Changes to a minibinder against a FERM domain-containing protein from Scleractinia

Target sequence: MSLSFLRSSSSIIQCQVVLLDNSQFITSFEQKTVKGNELLDRVCDKIQVPLYYKQYFGLQYIDREDGELVWLNLEKELPPQRKSKPLLFQFAVKVFPRDPLKVEENLQWLILLQVKALINRGKFSLPVSKHAMIDGFYVQATLGDFSGKRHKPGYLEELLGLFYFPPTGINTDENISEESYEVMVKDLHKSHRGMTRKEAVSAALDVCKELDNYGACLHYGINDHNGEEVVFCVTVDGMRICHLKSKFPEVGEVCHSFQWRDIISMFCDNAKFYMYVEETKEEQKSTCHVFRFSKGLFAYKAAQRLMIDAENHQKFFFEDNPESATLIRSRSLEMQSLNRIRNGSLLSAKLNLSFRKQK

Starting binder: MIDIDLKDVKSAKEVLRKNKKELRKMLREKRKNIYKIVIDPNEHDGKNIFSLVVKLKDGKYVEILSGEDEEMVEFVKFLIVLALS

Co-folded model of the target and the binder:
């Protein structure tokens, strides 16, 4: 490396990526500008994720303004690097397949690791027995058959991770000690003797796919019309909007369930999220749903994060269902044309659309 | 409060592993009262010390660890936020 290259070190971008197995991948770019897609490409190459499957994944980082874990925008430049500090990311599953058993084995492994991470973070409400079933298959897949010679007391601690006994979801329905949980997983590991890695991963995913919020990316907001707190469940199939329960991560009664083909348009304005939905196909009526967010000064970020996540899932859906894309694209272009053509205030346009579509 | 000497540890991962039980206990007890997690730079004896601090909703704060290696403290913060997110 030449001295002149070292003296222009502002063109060097250092990135540190935590992988789903909790290992880290460190890479540097010697370019003046680097887009998020370039970093994701290197991570996918490192972990042997084919280009065809890249769309299932993303990179997360901590937004320094509000401390939230957020998705890197792959079409934009990486966040500004602070002096002498690498950029920190988490590689993660962004879109979950409806049936994780129908994707290739390498993706199945990554999905299993992602679901385990979410369980350990308390993002699922599940019985201790199901949690232990998933961990037991994971241990079999990772270590192979139990061996008293190799697997001495304490062998599970490193494999199950720092927070494998999640703080708030641990005793949803049951009281169990950490020690008793480890015994459950050890006994399940022993019972899986003879299972191959492929069989164990498949069995674990059979349990995972039946979890209530499998494949749902959760966002929190407030129905602007009636003030009710809601949870957005963004999935590969569509968006469910549910009442917020008092006990996280549980969601309440479904208020709305929309398929992506029925959502005509989505946008953010004045820290609110707007969603135009076709209510009935025969009448071709549409309704505008409006949501606000309780993040104070950062409400606009919460709205944008929901919109971007929803748009990404909708795009994924249309790539899998091209005939549905033709209909919704035509109606989306109609809404965009109305927004571009209108002369006058944005407030006037919002009031017009809001009155016409809320029934 | 966790008292961790970062000079004796090669990685943030090993710091978290060595103090796993204390970290889990502290985070369990305070999770729903957490407002944010920050790094406060300080100076002690002419050296920059970086303190990883949990700020609570009632205005109180708890120092989790401190050290001279800012990158290590930042990475420990990142791993804790991931675990709580």
């Amino acid at each position: 490396m030449s001295l002149s290259f070292l003296r222009s070190s502002s063109s060097i971008i250092q990135c540190q990526v935590v992988l789903l197995d909790n290992s880290q991948f460190i890479t540097s770019f010697e370019q003046k500008t680097v887009k998020g897609n370039e970093l994701l490409d290197r991570v996918c190459d490192k972990i042997q994720v084919p280009l065809y499957y890249k769309q299932y994944f993303g990179l997360q980082y901590i937004d320094r303004e509000d401390g939230e874990l957020v998705w890197l925008n792959l079409e934009k430049e990486l966040p500004p690097q602070r002096k002498s500090k690498p950029l920190l990311f988490q590689f993660a599953v962004k879109v979950f397949p409806r049936d994780p058993l129908k994707v290739e084995e390498n993706l199945q492994w990554l999905i299993l690791l992602q679901v385990k991470a979410l369980i350990n973070r308390g993002k699922f409400s599940l019985p201790v027995s199901k949690h232990a079933m998933i961990d037991g298959f994971y241990v079999q897949a990772t270590l192979g058959d139990f061996s008293g010679k190799r697997h001495k007391p304490g062998y599970l601690e490193e494999l199950l991770g720092l927070f494998y006994f999640p703080p708030t979801g641990i005793n949803t329905d049951e009281n169990i000690s950490e020690e008793s949980y480890e015994v459950m997983v050890k006994d399940l590991h022993k019972s899986h003797r003879g299972m191959t890695r492929k069989e164990a991963v498949s069995a674990a995913l059979d349990v995972c796919k039946e979890l209530d919020n499998y494949g749902a990316c959760l966002h929190y907001g407030i129905n602007d019309h009636n003030g009710e707190e809601v949870v957005f469940c963004v999935t590969v199939d569509g968006m469910r909007i549910c009442h917020l329960k008092s006990k996280f991560p549980e969601v309440g009664e479904v208020c709305h369930s929309f398929q992506w083909r029925d959502i005509i348009s989505m946008f953010c304005d004045n820290a609110k999220f707007y969603m135009y939905v076709e209510e009935t196909k025969e009448e071709q009526k549409s309704t505008c749903h409006v949501f606000r967010f309780s993040k104070g000064l950062f409400a606009y970020k919460a709205a944008q994060r929901l919109m971007i996540d929803a748009e990404n899932h909708q795009k994924f859906f249309f790539e899998d269902n091209p005939e549905s894309a033709t209909l919704i694209r035509s109606r989306s272009l109609e809404m965009q044309s109305l927004n571009r053509i209108r002369n006058g205030s944005l407030l006037s346009a919002k009031l017009n659309l809001s009155f016409r579509k809320q029934k | 409060m966790i008292d961790i000497d970062l000079k004796d540890v090669k990685s943030a991962k090993e710091v978290l592993r060595k103090n796993k039980k204390e970290l889990r206990k502290m985070l369990r007890e305070k999770r729903k009262n957490i407002y944010k997690i920050v790094i406060d730079p300080n100076e002690h004896d002419g050296k920059n010390i970086f303190s990883l601090v949990v700020k609570l909703k009632d205005g109180k704060y708890v120092e989790i660890l401190s050290g001279e290696d800012e990158e290590m403290v930042e990475f420990v913060k990142f791993l804790i936020v991931l675990a709580l997110s």

All structures and binding effects described here were computed, not measured.

Round 1. The changes were p.Lys20Met + p.Glu70Leu. Binder Lys20, in helix 1, had paired with target Glu157 and touched target Leu162; binder Glu70, in helix 2, had paired with target Lys85. Predicted affinity fell, and the starting design remained the incumbent. The variant could not be placed reliably. Exchanging two salt bridges for hydrophobic side chains may have been costly, though neither change was isolated.

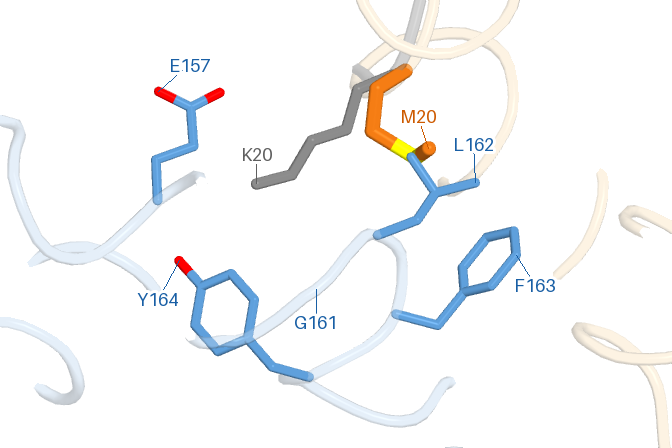
The p.Lys20Met change overlaid on the earlier pose, with the old side chain gray, the new one orange, and target residues including Glu157 and Leu162 blue. Here and below, any dashes link polar atoms that lie close in one sampled model; only those that persist from model to model count as bonds in the text.

Round 2. In p.Glu74Tyr + p.Ser85Thr, the old helix 2 glutamate had formed a salt bridge with target Lys85, and the terminal serine had contacted target Leu69 and Lys123. The predicted effect was strongly negative. No dependable pose emerged, but a bulky, neutral ring plausibly suited the target's lysine less than a carboxylate did.

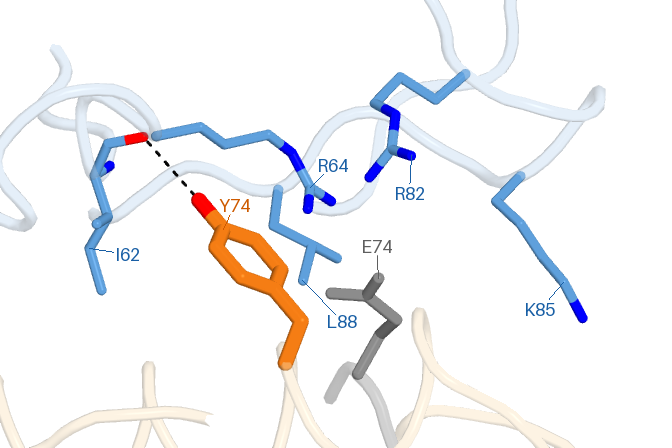
The p.Glu74Tyr change beside target Arg64, Arg82 and Lys85.

Round 3. This round combined p.Arg28Val + p.Arg31Phe + p.Phe75Leu + p.Val81Ile. In binder helix 1, Arg28 had hydrogen-bonded to the target's Phe165 backbone, and Arg31 had only grazed the surface. In binder helix 2, Phe75 had covered target Gln16, Val18, Gln24 and Leu88, and Val81 had touched target Ile62. Predicted binding was reduced. Binder Ile81 kept its contact and Phe31 stayed marginal, but Val28 lost the hydrogen bond and Leu75 scarcely reached its patch. Either loss could have been responsible.

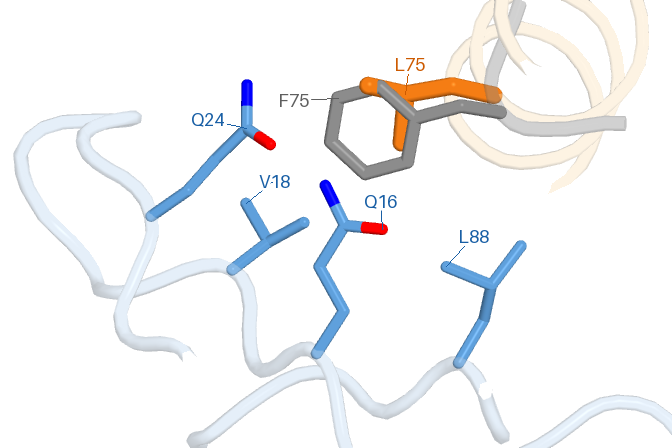
The p.Phe75Leu change with target Gln16, Val18, Gln24 and Leu88.

Round 4. Binder helix 2 received p.Glu70Asp + p.Phe75Asp + p.Leu82Phe + p.Ala83Ser. On the target, the old residues had respectively touched Lys85, the Val18 patch, Leu69 and Gln90, and Phe163. Predicted affinity fell sharply. The pose was uncertain; putting a charge against the partly hydrophobic Val18 patch was one possible cause.

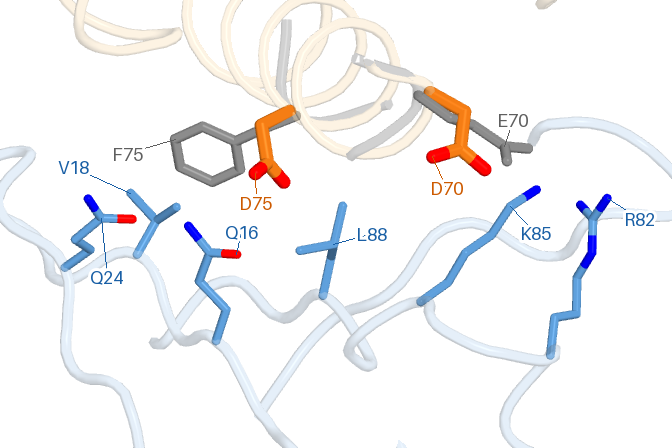
The p.Phe75Asp + p.Glu70Asp changes overlaid on the earlier pose, near target Val18, Gln24 and Lys85.

Round 5. Next came p.Glu71Leu + p.Phe78His. Binder Glu71 had rested on target Pro86, while binder Phe78 had nestled among target Val18, Ile62, Leu88, Phe89 and Gln90. Predicted binding was greatly reduced. No reliable contacts could be read, though polar histidine was probably a poor match for this largely hydrophobic site.

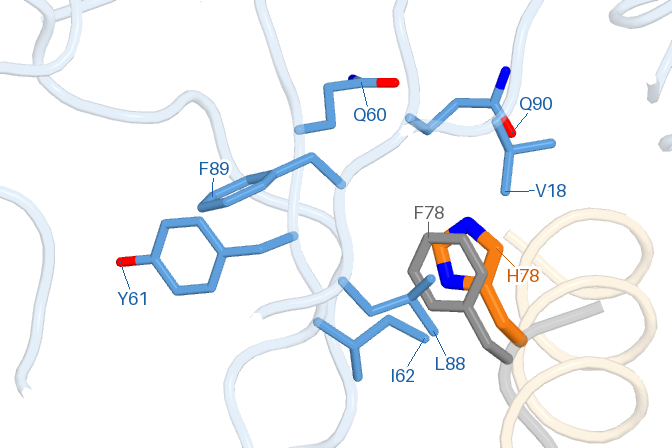
The p.Phe78His change among target Val18, Ile62 and Leu88.

Round 6. The pair was p.Phe78Leu + p.Leu82Thr. Binder Phe78 had occupied that hydrophobic site, and Leu82, one turn along, had lain against target Leu69 and Gln90, its backbone bonded to target Arg121. The predicted effect was large and negative. With no trustworthy pose, the reason remained open; this version of the binder may have lacked enough other contacts to support two smaller side chains.

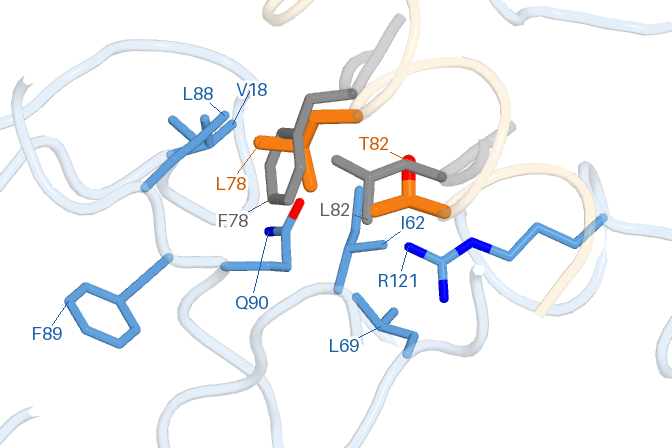
The p.Phe78Leu + p.Leu82Thr changes with target Val18, Ile62, Leu69 and Gln90.

Round 7. With p.Glu70Asp + p.Phe78Tyr, the acid paired with target Lys85 was shortened, and the ring contacting target Val18 and Ile62 gained a hydroxyl. Predicted affinity fell steeply. The binder found no convincing placement. Burying a hydroxyl without a partner is costly, which may explain why such conservative changes fared poorly.

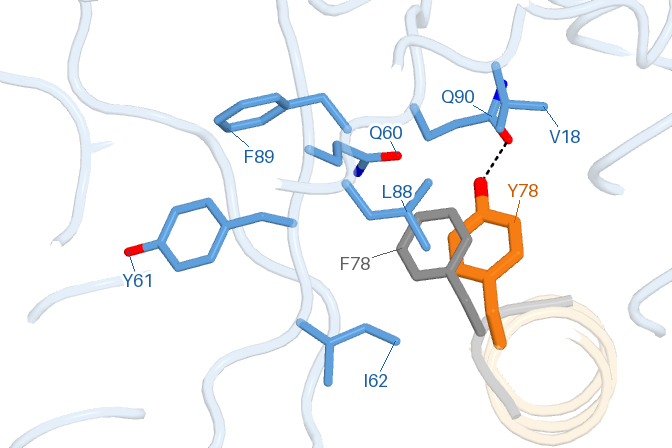
The p.Phe78Tyr change near target Val18, Ile62 and Gln90.

Round 8. The changes were p.Leu16Thr + p.Arg24Leu + p.Leu27Gln + p.Phe78Met. The three helix 1 residues had gripped the target's Leu162 to Phe165 stretch, with binder Arg24 also pairing with target Glu178. Binder Phe78 had filled the hydrophobic site. Predicted binding was much reduced. No pose was reliable, perhaps because both helices were disturbed together.

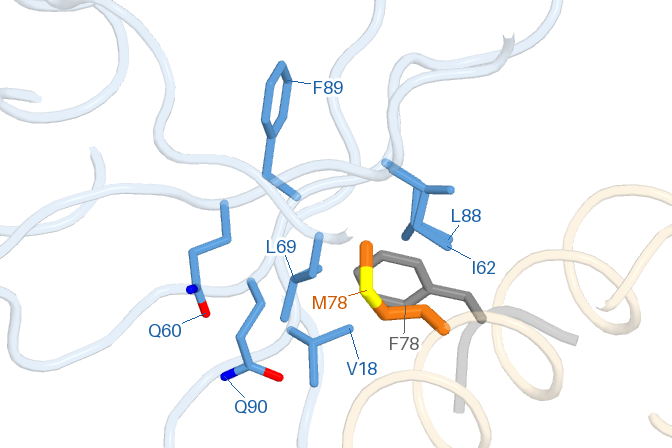
The p.Phe78Met change beside target Val18, Ile62 and Leu88.

Round 9. In p.Lys20Asn + p.Lys32Pro, binder Lys20 had contacted target Glu157 and Leu162, whereas binder Lys32, in the loop after helix 1, had no lasting partner. Predicted affinity rose, and this variant became the incumbent. Binder Asn20 only brushed the target's Gly161 to Tyr164 loop, binder Pro32 made no steady contact, and binder Leu23 newly met target Phe163. These contacts did not clearly explain the gain; proline may have stiffened the binder's loop favorably.

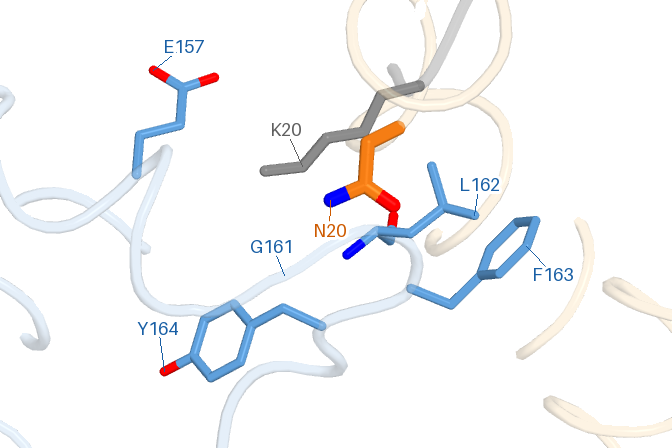
The p.Lys20Asn change with target Glu157, Gly161 and Leu162.

Round 10. The incumbent received p.Phe78Leu + p.Leu82Thr + p.Leu84Phe + p.Ser85Leu. Binder Phe78 had held the hydrophobic site, Leu82 and Ser85 had both touched target Leu69, and binder Leu84 had lacked a steady contact. Predicted binding was improved, and all four changes were carried forward. In a shifted pose, binder Leu78 retained most of the site, Thr82 hydrogen-bonded to target Gln90, and binder Phe84 reached target Leu162. Binder Leu85 kept a backbone bond to target Lys123, and binder Lys21 gained a salt bridge with target Glu178. Since the first two changes had fared badly in round 6, their acceptance apparently depended on the new residues at binder positions 84 and 85, those from round 9, or both.

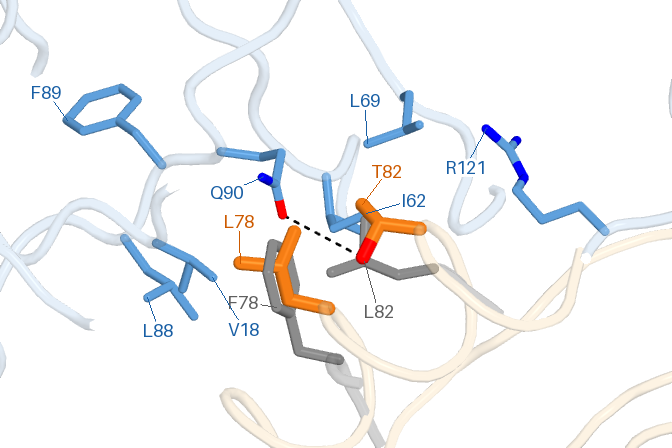
The p.Phe78Leu + p.Leu82Thr changes among target Ile62, Leu69, Leu88 and Gln90.

Round 11. This round tested p.Asn20Gln + p.Ile37Gln + p.Glu74Asp + p.Phe75Glu. On the target, the old residues had respectively touched Leu162, paired backbones with Asp66, formed salt bridges with Arg64 and Lys85, and covered Val18 and Gln24. The predicted effect was strongly negative. The pose moved: binder Gln20 bonded to the target's Gly161 backbone, but binder Gln37 lost contact, Asp74 retained only target Lys85, and binder Glu75 hydrogen-bonded to target Gln16. The new polar bonds probably could not offset the lost ring packing, salt bridge and backbone pairing.

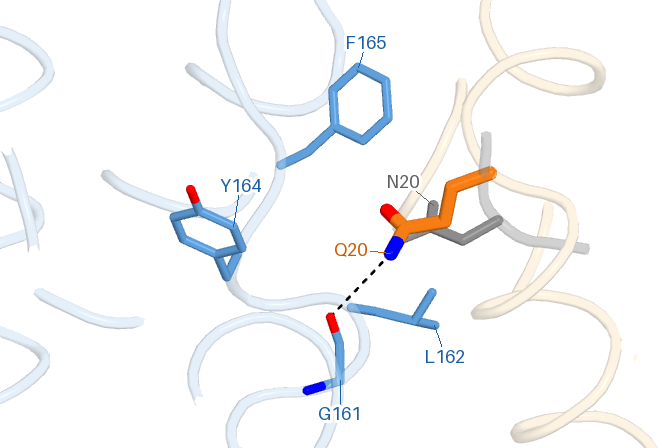
The p.Asn20Gln change near target Gly161, Leu162 and Phe165.

Round 12. The changes were p.Asn20Lys + p.Lys77Gln, the first restoring the original residue. Binder Asn20 had leaned on target Leu162, and binder Lys77, in helix 2, on target Ile62. Predicted affinity rose, giving a new incumbent. Binder Lys20 paired with target Glu157, bonded to the target's Gly161 and Tyr164 backbones, and lay along target Leu162 and Phe165. Binder Gln77 made only faint contact. Lysine's long, positively tipped chain seemed well suited to this loop in the current pose, although its contribution was not isolated.

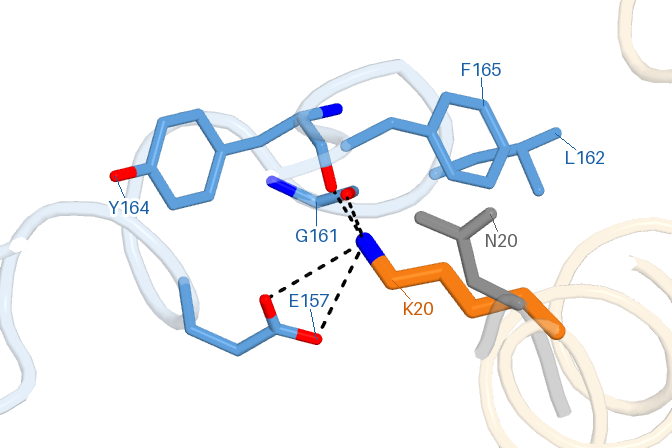
The p.Asn20Lys change with target Glu157, Gly161 and Tyr164.

Round 13. Binder helix 1 received p.Lys13Phe + p.Arg28Gln. The lysine had hydrogen-bonded to the backbone of target Asn22, and the arginine to those of target Asn120 and Arg121. Predicted binding was essentially unchanged, so the incumbent stayed. Binder Phe13 exchanged its hydrogen bond for packing against target Asn22 and Leu162. Binder Gln28 kept both backbone bonds and added a hydrogen bond to target Asn171, suggesting that an amide could stand in for arginine here.

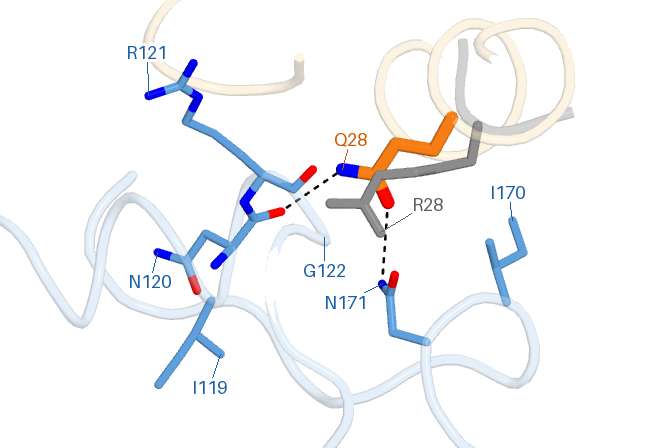
The p.Arg28Gln change beside target Asn120, Arg121 and Asn171.

Round 14. In p.Arg28Gln + p.Val81Gly, the arginine had held the same backbone groups, and the valine had rested against target Ile62 and Leu69. Predicted affinity fell markedly. Binder Gln28 now only skimmed target Ile170, while binder Gly81 offered just a backbone bond to target Arg121. Given round 13, glycine was the likelier cause, since it removes hydrophobic packing and tends to loosen helices.

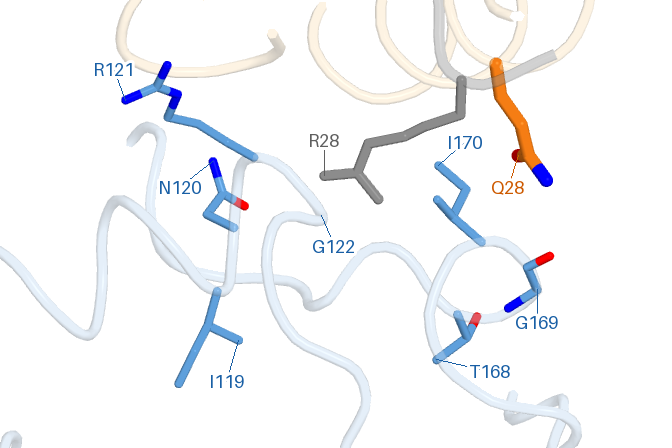
The p.Arg28Gln change near target Asn120, Arg121 and Ile170.

Round 15. The pair was p.Arg28Gln + p.Lys30Pro. Binder Arg28 had engaged target Asn120 and Arg121; binder Lys30, late in helix 1, had no persistent contact. The predicted effect was negative. Binder Gln28 kept the bond to target Asn120 but not Arg121, Pro30 stayed off the target, and binder Tyr35 lost its bond to target Leu297. Proline inside the helix may have distorted it and displaced the following strand.

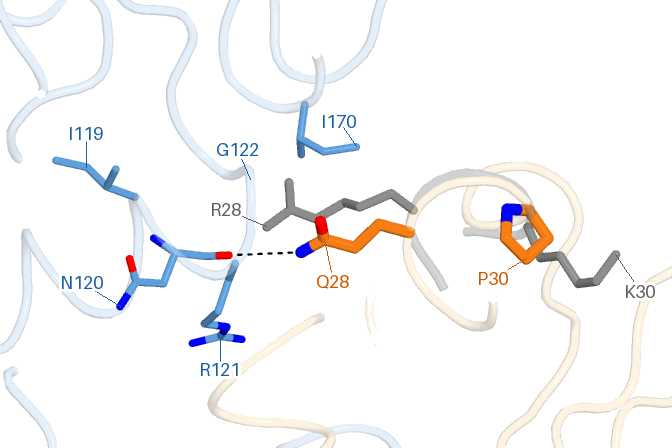
The p.Arg28Gln + p.Lys30Pro changes with target Asn120, Arg121 and Ile170.

The round 12 incumbent was the best design, with predicted binding greatly improved over the start. It carried p.Lys32Pro + p.Lys77Gln + p.Phe78Leu + p.Leu82Thr + p.Leu84Phe + p.Ser85Leu.

Final binder: MIDIDLKDVKSAKEVLRKNKKELRKMLREKRPNIYKIVIDPNEHDGKNIFSLVVKLKDGKYVEILSGEDEEMVEFVQLLIVTAFL

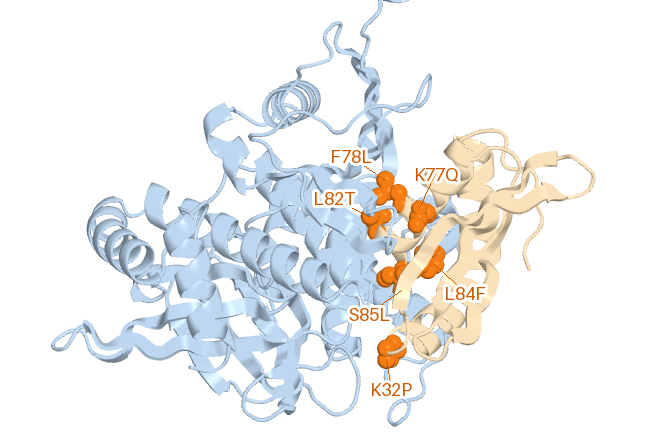
The final complex, with the target pale blue, the binder pale orange, and side chains that differ from the start as orange spheres.

On binder helix 2, the predictions favored a hydrophobic face of Phe75, Leu78 and Val81 over target Val18, Ile62, Leu69 and Leu88. Beside it, binder Glu70 and Glu74 met the target's basic cluster of Arg64, Arg82 and Lys85. The binder's smaller Leu78 and Thr82 were favored only in designs that also had Pro32, Phe84 and Leu85.

On binder helix 1, the predictions favored long, basic side chains: Lys20 and Lys21 for target Glu157 and Glu178, and binder Arg24 and Arg28 for the target's backbone, with glutamine sometimes tolerated at 28. Binder Ile37 added backbone pairing with target Asp66 and Gly67.

The binder changes to avoid, all inferred from combinations, were a smaller or acidic residue at 75, a polar ring at 78, loss of glutamate at 70 or 74, glycine at 81, and proline at 30 within helix 1.